# Shaping a nanobody against an Azospirillum DUF1937 family protein

The target is a DUF1937 family protein from Azospirillum: MSFWYLATPYSLYAGGIDAAFRAACEQAAILLRSGIAVLSPIAHSHPISIHGGIDPLSHAIWLKADAPFMAAANGLIVCKLPGWTESYGVAEEIKAFEAMGKRVHYMQPGVVPAALLPDPEVLTATTCPLEMLG

The starting nanobody, numbered sequentially along its chain: QVQLQESGGGLVQAGGSLRLSCAASGTIFRIAIAGWYRQAPGKEREFVAAIDRDGLTFYADSVKGRFTISRDNAKNTVYLQMNSLKPEDTAVYYCAVNALDLGTRKEGYYWGQGTQVTVSS

Predicted complex (target, then binder):
Amino acid sequence: MSFWYLATPYSLYAGGIDAAFRAACEQAAILLRSGIAVLSPIAHSHPISIHGGIDPLSHAIWLKADAPFMAAANGLIVCKLPGWTESYGVAEEIKAFEAMGKRVHYMQPGVVPAALLPDPEVLTATTCPLEMLG
Amino acid sequence: QVQLQESGGGLVQAGGSLRLSCAASGTIFRIAIAGWYRQAPGKEREFVAAIDRDGLTFYADSVKGRFTISRDNAKNTVYLQMNSLKPEDTAVYYCAVNALDLGTRKEGYYWGQGTQVTVSS
């Protein structure tokens, strides 16, 4: 059983960090609906930060909290939401996954990377045995 | 260059109030999240409060209900209103922010020099 780690910008996102949270959830949902298991650290951490009163600025707290998830993930998906190139968190996640020798895939918002799609869906979509028997 | 300057610290009696300010200057475009932290002698720096660009606030349990963080985006300034002060609030208070740094074109994290708050019993 495996999953991908989804990197999106947070602090610099237009509309504030609650909008960043919603955008992370929307992108995670697009991937999940396509059969790709993902974990968004922002979808996980943002409500914890708000309701637990935990420092949203602390790299030490959140990098430490995220480390087991990053270690368990197959690799990283970077969603190119506005602010992603300026984001400290996204840059650190890219460095960490590259240092682990894990793959980094990039996606435009709303566009599922074709390389990540499950093989059974490709087989089902292109070669239906009942249609061939006709 | 980004510079943060705290002010408003001082000596106050228990039960009193102080208002801290943190003014940001330099190549900063706009503050995204601003926070206040404090460090008492011999202790680790601890989180006090934070506020995002749109006014979403975060507080440590030890200050909730007594301290209020606010910001003035036009002045690039962040405030901490500290009421009902206790001797255990004695510490150096630091401002920290993240923001887009126009010089690096990257998200940067910046700290002030600190301002002393001393609450006498």

All structures and binding changes here are computed predictions, not laboratory measurements.

## The CDR2 and CDR3 loops

Does the binder's Tyr59Asn mutant outperform the starting design, our initial reference, in predicted binding?

Result: No, they perform alike. Either side chain only grazes target Gly53, so there is probably little to gain or lose. Tyr59 stays.

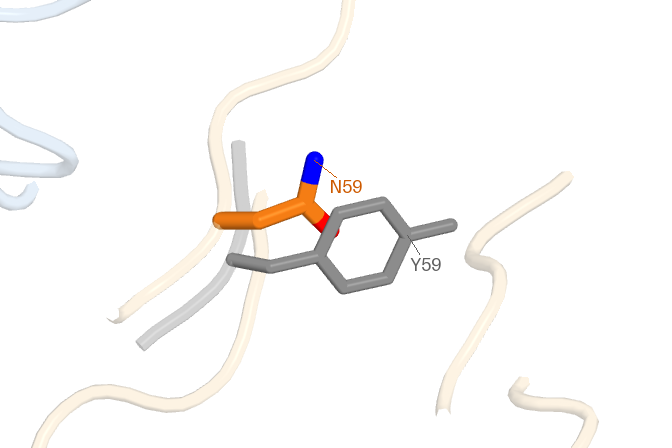
Tyr59Asn, with the old side chain gray and the new one orange; target residues, blue in other close-ups, are too distant to appear. The close-ups each come from a single predicted structure, whose polar contacts are dashed; some don't hold up in repeat predictions, and the text doesn't count them.

What would you expect from Arg53Gln with Asn98Arg?

Result: Expect stronger binding, probably. Binder Gln53 settles against target Gly16, which arginine only skimmed. Binder residue 98 trades a hydrogen bond to target Ser11 for one to the backbone of target Leu57, and now packs against both. Arginine's reach may help, though either substitution could be responsible. This mutant becomes the reference.

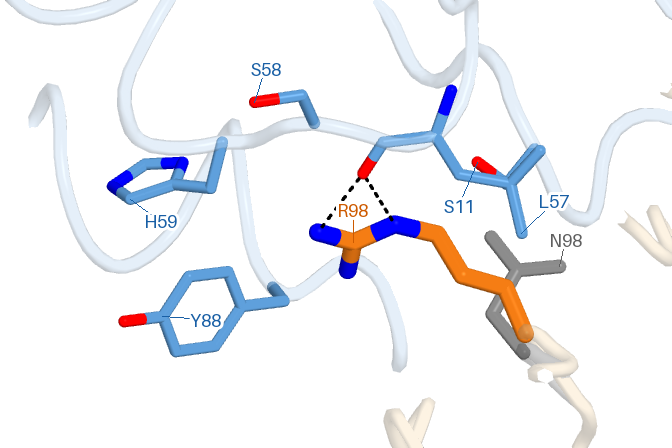
Asn98Arg beside target Ser11, Leu57 and His59.

Is Leu100Phe predicted to be affinity-enhancing, affinity-reducing or affinity-neutral?

Result: Affinity-reducing, in the model. Leucine lies against target Leu12 and Glu86, whereas phenylalanine keeps only the first contact. Binder Lys106 also loses its hydrogen bond to the target Thr85 backbone, suggesting that the rigid ring disturbs CDR3. Leu100 stays.

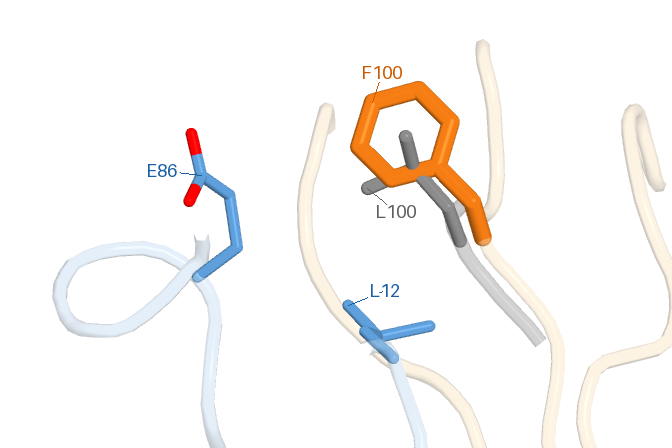
Leu100Phe beside target Leu12 and Glu86.

Which label fits Arg98Asn with Arg105Gly: beneficial, detrimental or neutral?

Result: Detrimental to predicted binding, so neither is kept. Binder Asn98 still meets target Leu57 but lacks arginine's bond to that backbone and its contact with target Ser11. Binder Leu100 also leaves target Glu86. Binder residue 105 hardly reaches the target in either form, making position 98 the likelier cause.

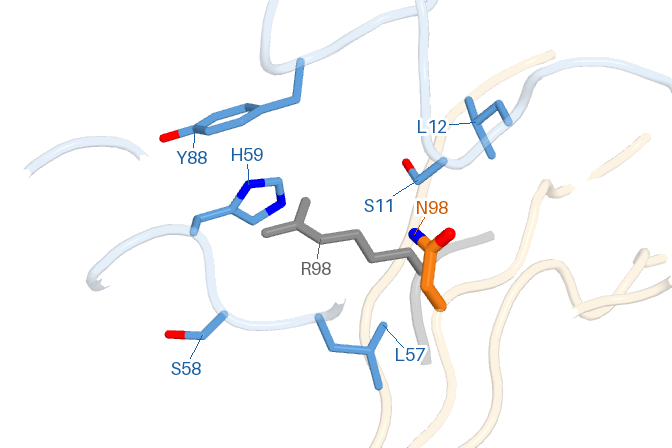
Arg98Asn among target Ser11, Leu57 and Tyr88.

## Along the target's exposed backbone

Does Asn in place of binder Asp52 (Asp52Asn) outperform the reference in modelled binding?

Result: No, it underperforms badly and is discarded. Aspartate rests against target Ile17 and hydrogen-bonds to its backbone, while the mutant cannot be placed reliably. Asparagine is nearly the same size, so the site may need a carboxylate, a strong acceptor for backbone NH groups.

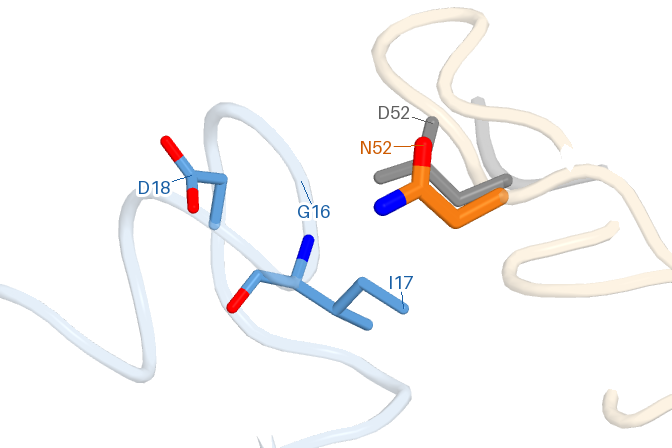
Asp52Asn overlaid on the reference pose, near target Gly16, Ile17 and Asp18.

What should happen with Arg30Met and Glu107Tyr together?

Result: Expect much weaker binding. In the reference, binder Arg30 hydrogen-bonds to the target Leu12 backbone, and binder Glu107 to target Ser11 and the backbones of target Glu86 and Tyr88. The mutant has no dependable pose and is dropped. Disruption of this polar network is plausible, but the blame cannot be divided.

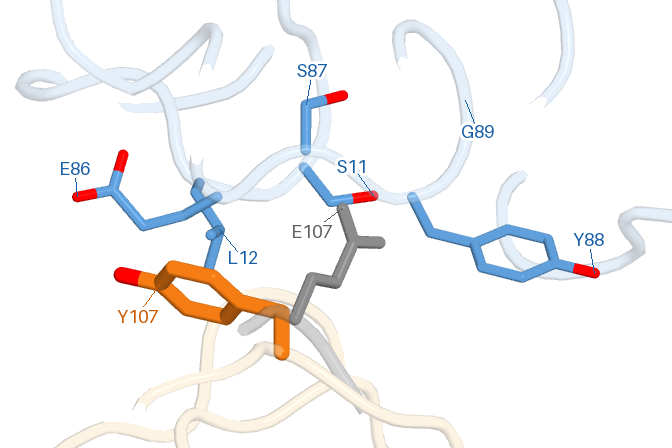
Glu107Tyr overlaid on the reference pose, near target Ser11, Glu86 and Tyr88.

Would you categorise Asp54Tyr as enhancing, reducing or preserving predicted affinity?

Result: Roughly preserving it, by the prediction. Tyrosine retains aspartate's contact with target Gly15 and adds target Gly16, which binder Gln53 gives up. The exchange may simply cancel out, and Asp54 stays.

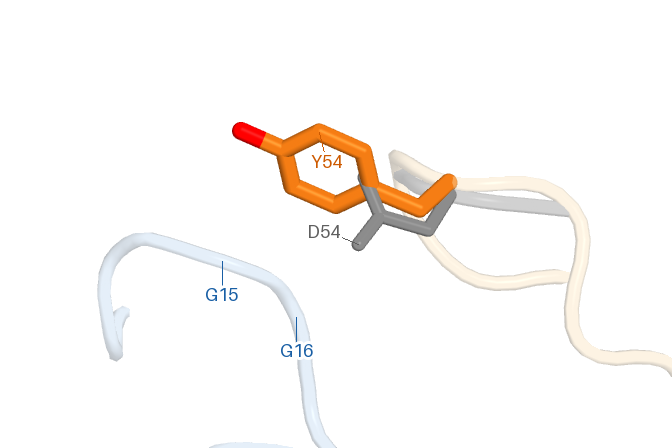
Asp54Tyr beside target Gly15 and Gly16.

## Around the target's hydrophobic side chains

Is Arg98Lys with Tyr109Leu beneficial, detrimental or neutral?

Result: Strongly detrimental to computed binding, and not retained. Binder Lys98 keeps the positive charge and the contact with target Leu57, yet loses the backbone hydrogen bond and the packing against target Ser11. Binder Leu109 only brushes target Leu57, where tyrosine packed. Either loss could matter.

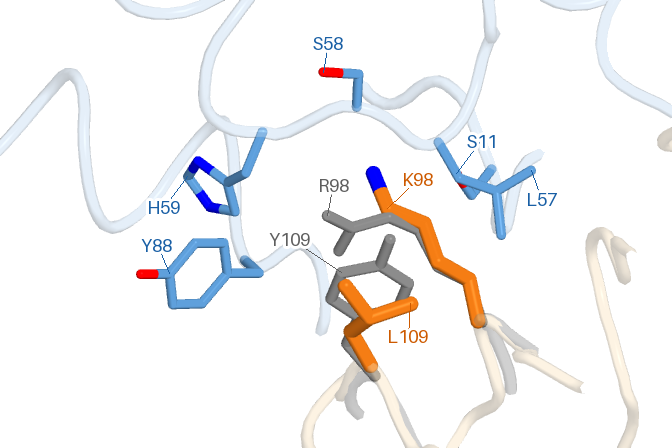
Arg98Lys and Tyr109Leu near target Ser11, Leu57, His59 and Tyr88.

Does the Leu56Thr mutant beat the reference in predicted binding?

Result: No, it underperforms. Binder Leu56 lies against target Ile17, while the shorter, more polar threonine merely skims target Asp18 and Ile50. Binder Arg98 also loses contact with target Ser11. Reduced hydrophobic packing is a likely explanation, and leucine stays.

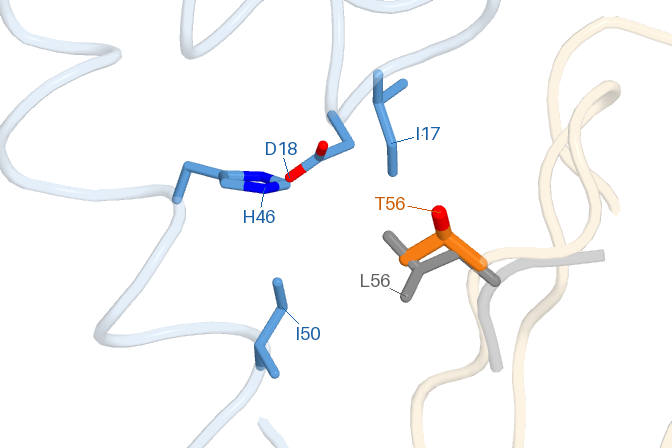
Leu56Thr near target Ile17, Asp18 and Ile50.

What would you anticipate from Ala32Asn with Phe58Trp?

Result: Expect far weaker binding. Binder Ala32 originally meets target Leu12, and binder Phe58 nestles among target Ile17, Ser49, Ile50 and Pro56. Both replacements are larger and might crowd these sites, but no trustworthy pose emerges to check this. Neither is kept.

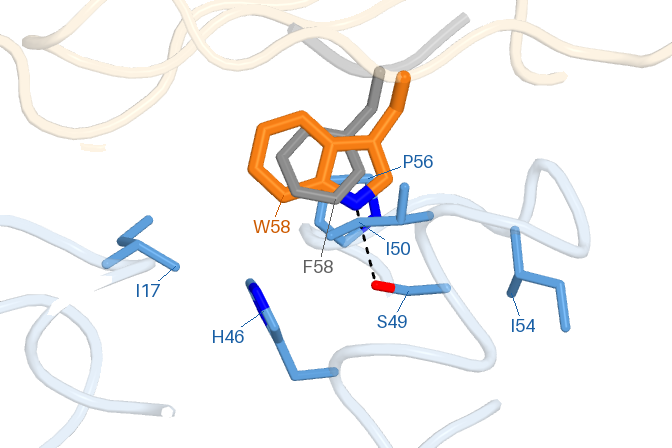
Phe58Trp among target Ile17, Ser49, Ile50 and Pro56.

Should Ala32Gly enhance modelled affinity, reduce it or leave it alone?

Result: It is predicted to enhance it, and becomes the reference. Glycine scarcely touches target Leu12, where alanine packed. However, binder Ile33 gains contact with target Tyr10, and both its backbone and binder Gln53 now hydrogen-bond to the target Ser11 backbone. Removing the methyl group may let CDR1 settle differently. That apparently outweighs losing the bonds from binder Arg30 and Arg98 to the target backbone, and binder Phe47's contact with target Pro56.

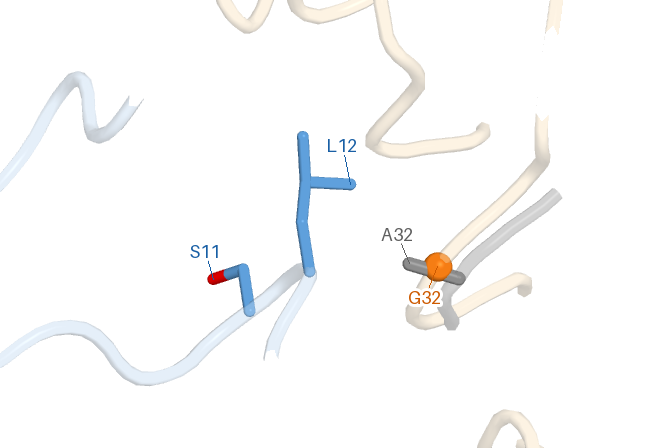
Ala32Gly beside target Ser11 and Leu12.

Would you call Asp52Val with Leu100Trp beneficial, detrimental or neutral?

Result: Severely detrimental in the prediction, and discarded. No credible pose remains. Valine's side chain cannot reproduce aspartate's hydrogen bond to the target Ile17 backbone, and tryptophan adds bulk where leucine met target Glu86. Both positions have already suffered from single substitutions, so both may contribute.

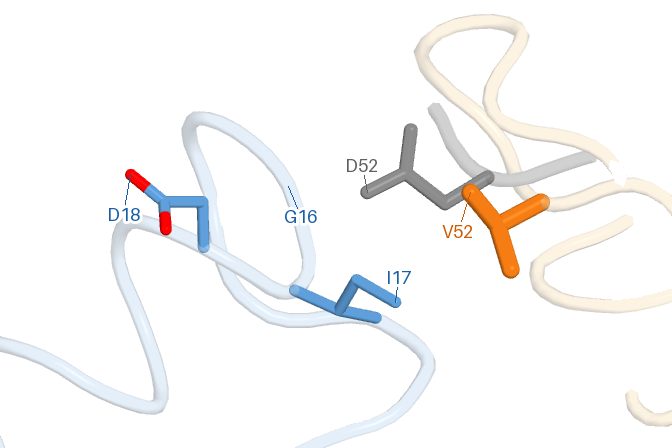
Asp52Val near target Gly16, Ile17 and Asp18.

## The centre and edges of the interface

Does Phe58Met with Arg98Ser outperform the reference in computed binding?

Result: No, they perform alike, and the reference stands. Flexible binder Met58 leaves target Ile17 but reaches target Gly53 and Ile54. Binder Ser98 largely gives up arginine's packing against target Ser11 and Leu57, while binder Arg30 and Glu107 gain hydrogen bonds. Gains may offset losses, so arginine appears dispensable in this setting.

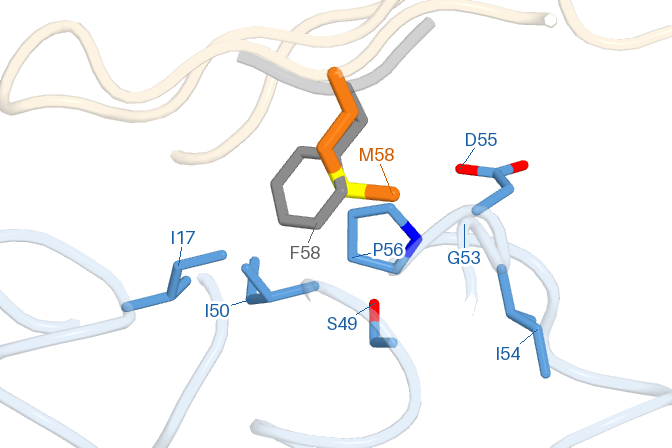
Phe58Met among target Ile50, Gly53, Ile54 and Pro56.

What would you expect of Asp54Ser with Tyr109Asn?

Result: Expect much weaker binding, so neither is retained. Binder residue 54 stays at the fringe of target Gly15, and binder residue 109 loses its faint touch on target Leu57. Binder Ile33 exchanges target Tyr10 and Ile17 for target Pro56, while binder Arg98 regains its backbone bond. These mixed shifts do not readily explain so large a drop.

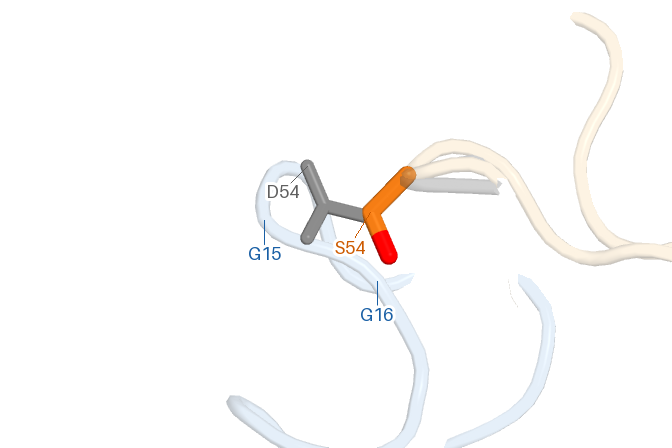
Asp54Ser beside target Gly15 and Gly16.

Is Arg105Gly alone predicted to be affinity-enhancing, affinity-reducing or affinity-neutral?

Result: Affinity-neutral in the model, and not adopted. Both residues only graze target Glu86. Although the reference has since changed, this supports attributing the earlier loss from Arg98Asn with Arg105Gly to position 98.

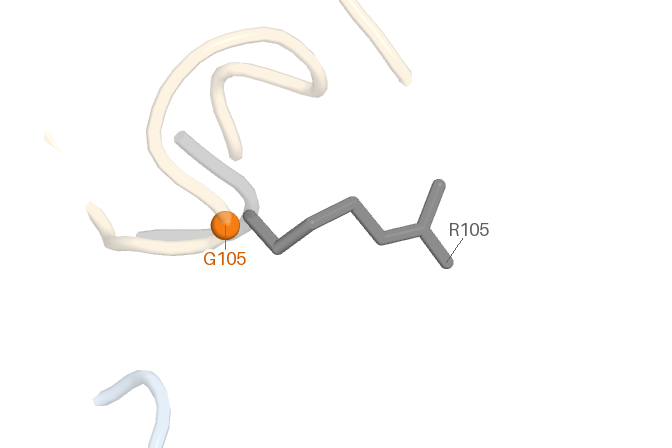
Arg105Gly, with no target residue near enough to draw.

Which label suits Phe58Leu with Tyr109Phe: beneficial, detrimental or neutral?

Result: Beneficial to predicted binding, giving a new reference. Binder Leu58 keeps target Ile50 and Pro56, adds target Gly53 and releases target Ile17 and Ser49. Binder Phe109 packs against target Leu57 and Ser58, where tyrosine made only glancing contact. Binder Ile33 and Phe47 return to target Pro56, and binder Arg98 bonds to the target Leu57 backbone again. Trimmer nonpolar side chains may seat this target loop better, though their separate effects are unknown.

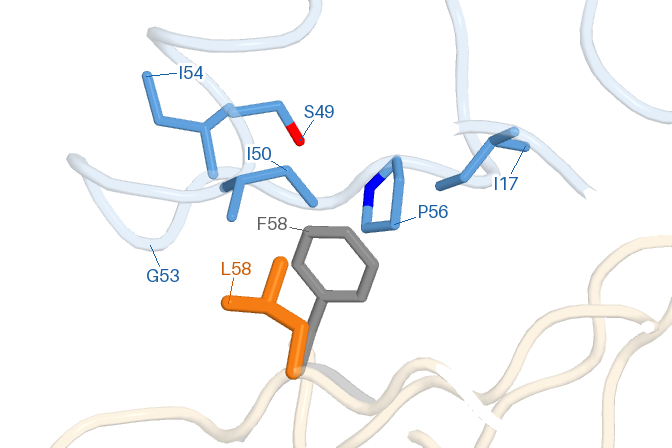
Phe58Leu among target Ile50, Gly53 and Pro56.

## CDR1 and CDR3 around target Ser11 and Leu12

Does Arg30Ser with Arg98Tyr surpass the reference in predicted binding?

Result: No, it falls far short and is dropped. Binder Arg30 only brushes target Leu12 beforehand, whereas binder Arg98 contacts target Ser11 and His59 and bonds to the target Leu57 backbone. A rigid ring may fit poorly there, but with two substitutions and no reliable pose, that remains a guess.

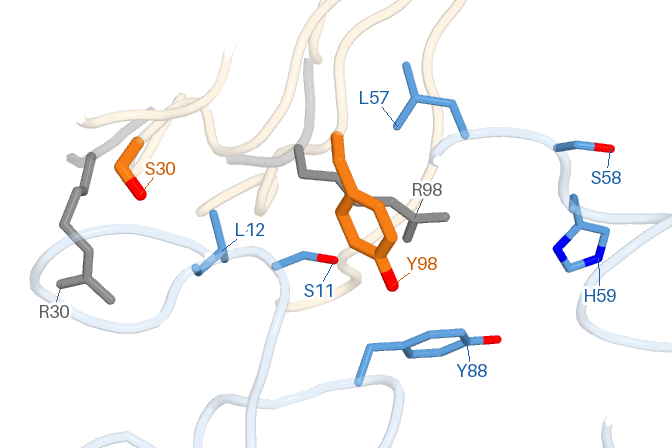
Arg98Tyr and Arg30Ser with target Ser11, Leu12, Leu57 and His59.

What should follow from Ile33Thr with Leu100Arg?

Result: Expect far weaker binding, so the reference stands. Binder Thr33 adds a hydrogen bond to the target Ser11 backbone but loses packing against target Ser11, Ile17 and Pro56. Binder Arg100 forms a salt bridge with target Glu86 but leaves target Leu12, and binder Gln53 loses its hold on target Ser11 and Gly16. The new polar contacts apparently cannot repay these losses.

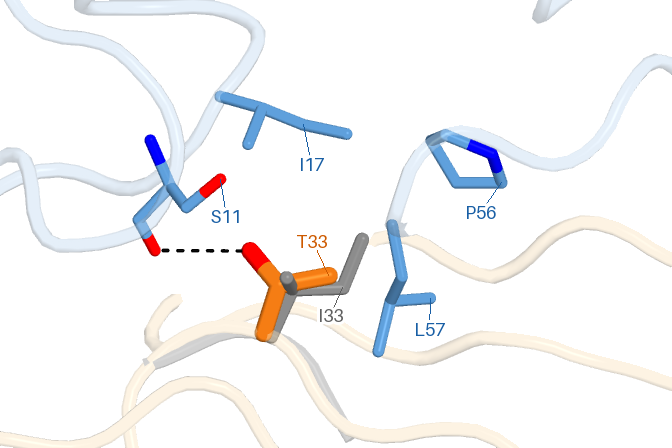
Ile33Thr among target Ser11, Ile17, Pro56 and Leu57.

## The interface as a whole

The best design carries Ala32Gly, Arg53Gln, Phe58Leu, Asn98Arg and Tyr109Phe. It has a confidently modelled interface and is predicted to bind far better than the start.

Its sequence: QVQLQESGGGLVQAGGSLRLSCAASGTIFRIGIAGWYRQAPGKEREFVAAIDQDGLTLYADSVKGRFTISRDNAKNTVYLQMNSLKPEDTAVYYCAVRALDLGTRKEGFYWGQGTQVTVSS

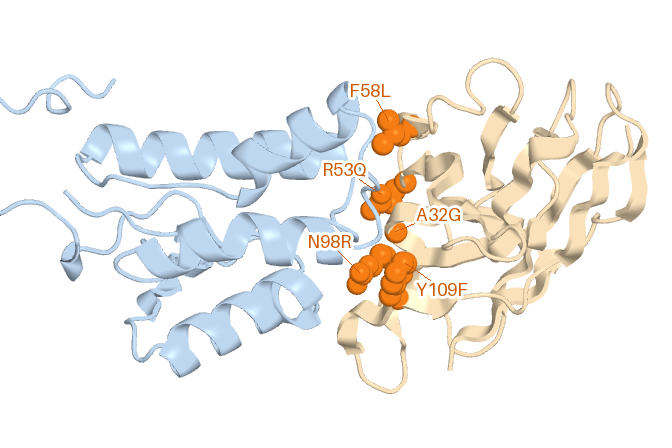
The final complex, target pale blue and binder pale orange, with side chains that differ from the start as orange spheres.

The predictions favor a binder that covers the target's hydrophobic side chains and hydrogen-bonds to its backbone. Binder Ile33, Phe47, Ala50 and Leu58 supply nonpolar packing around target Pro56, binder Leu100 covers target Leu12, and an aromatic ring seems preferred at binder position 109, beside target Leu57. Polar binder residues Asp52, Gln53, Arg98, Lys106 and Glu107 engage the target backbone, while binder Tyr37 bonds to target Asp55. Glycine is favored at binder position 32, perhaps because it lets other residues reach target Ser11.

On the binder, the predictions argue against replacing Asp52, putting a ring at 100 or shortening Leu56 to threonine. Paired substitutions suggest, less certainly, avoiding extra bulk at 32 or 58, tyrosine at 98 or 107, and polar replacements at 33 or 100. Single substitutions at peripheral positions 54, 59 and 105 make little predicted difference.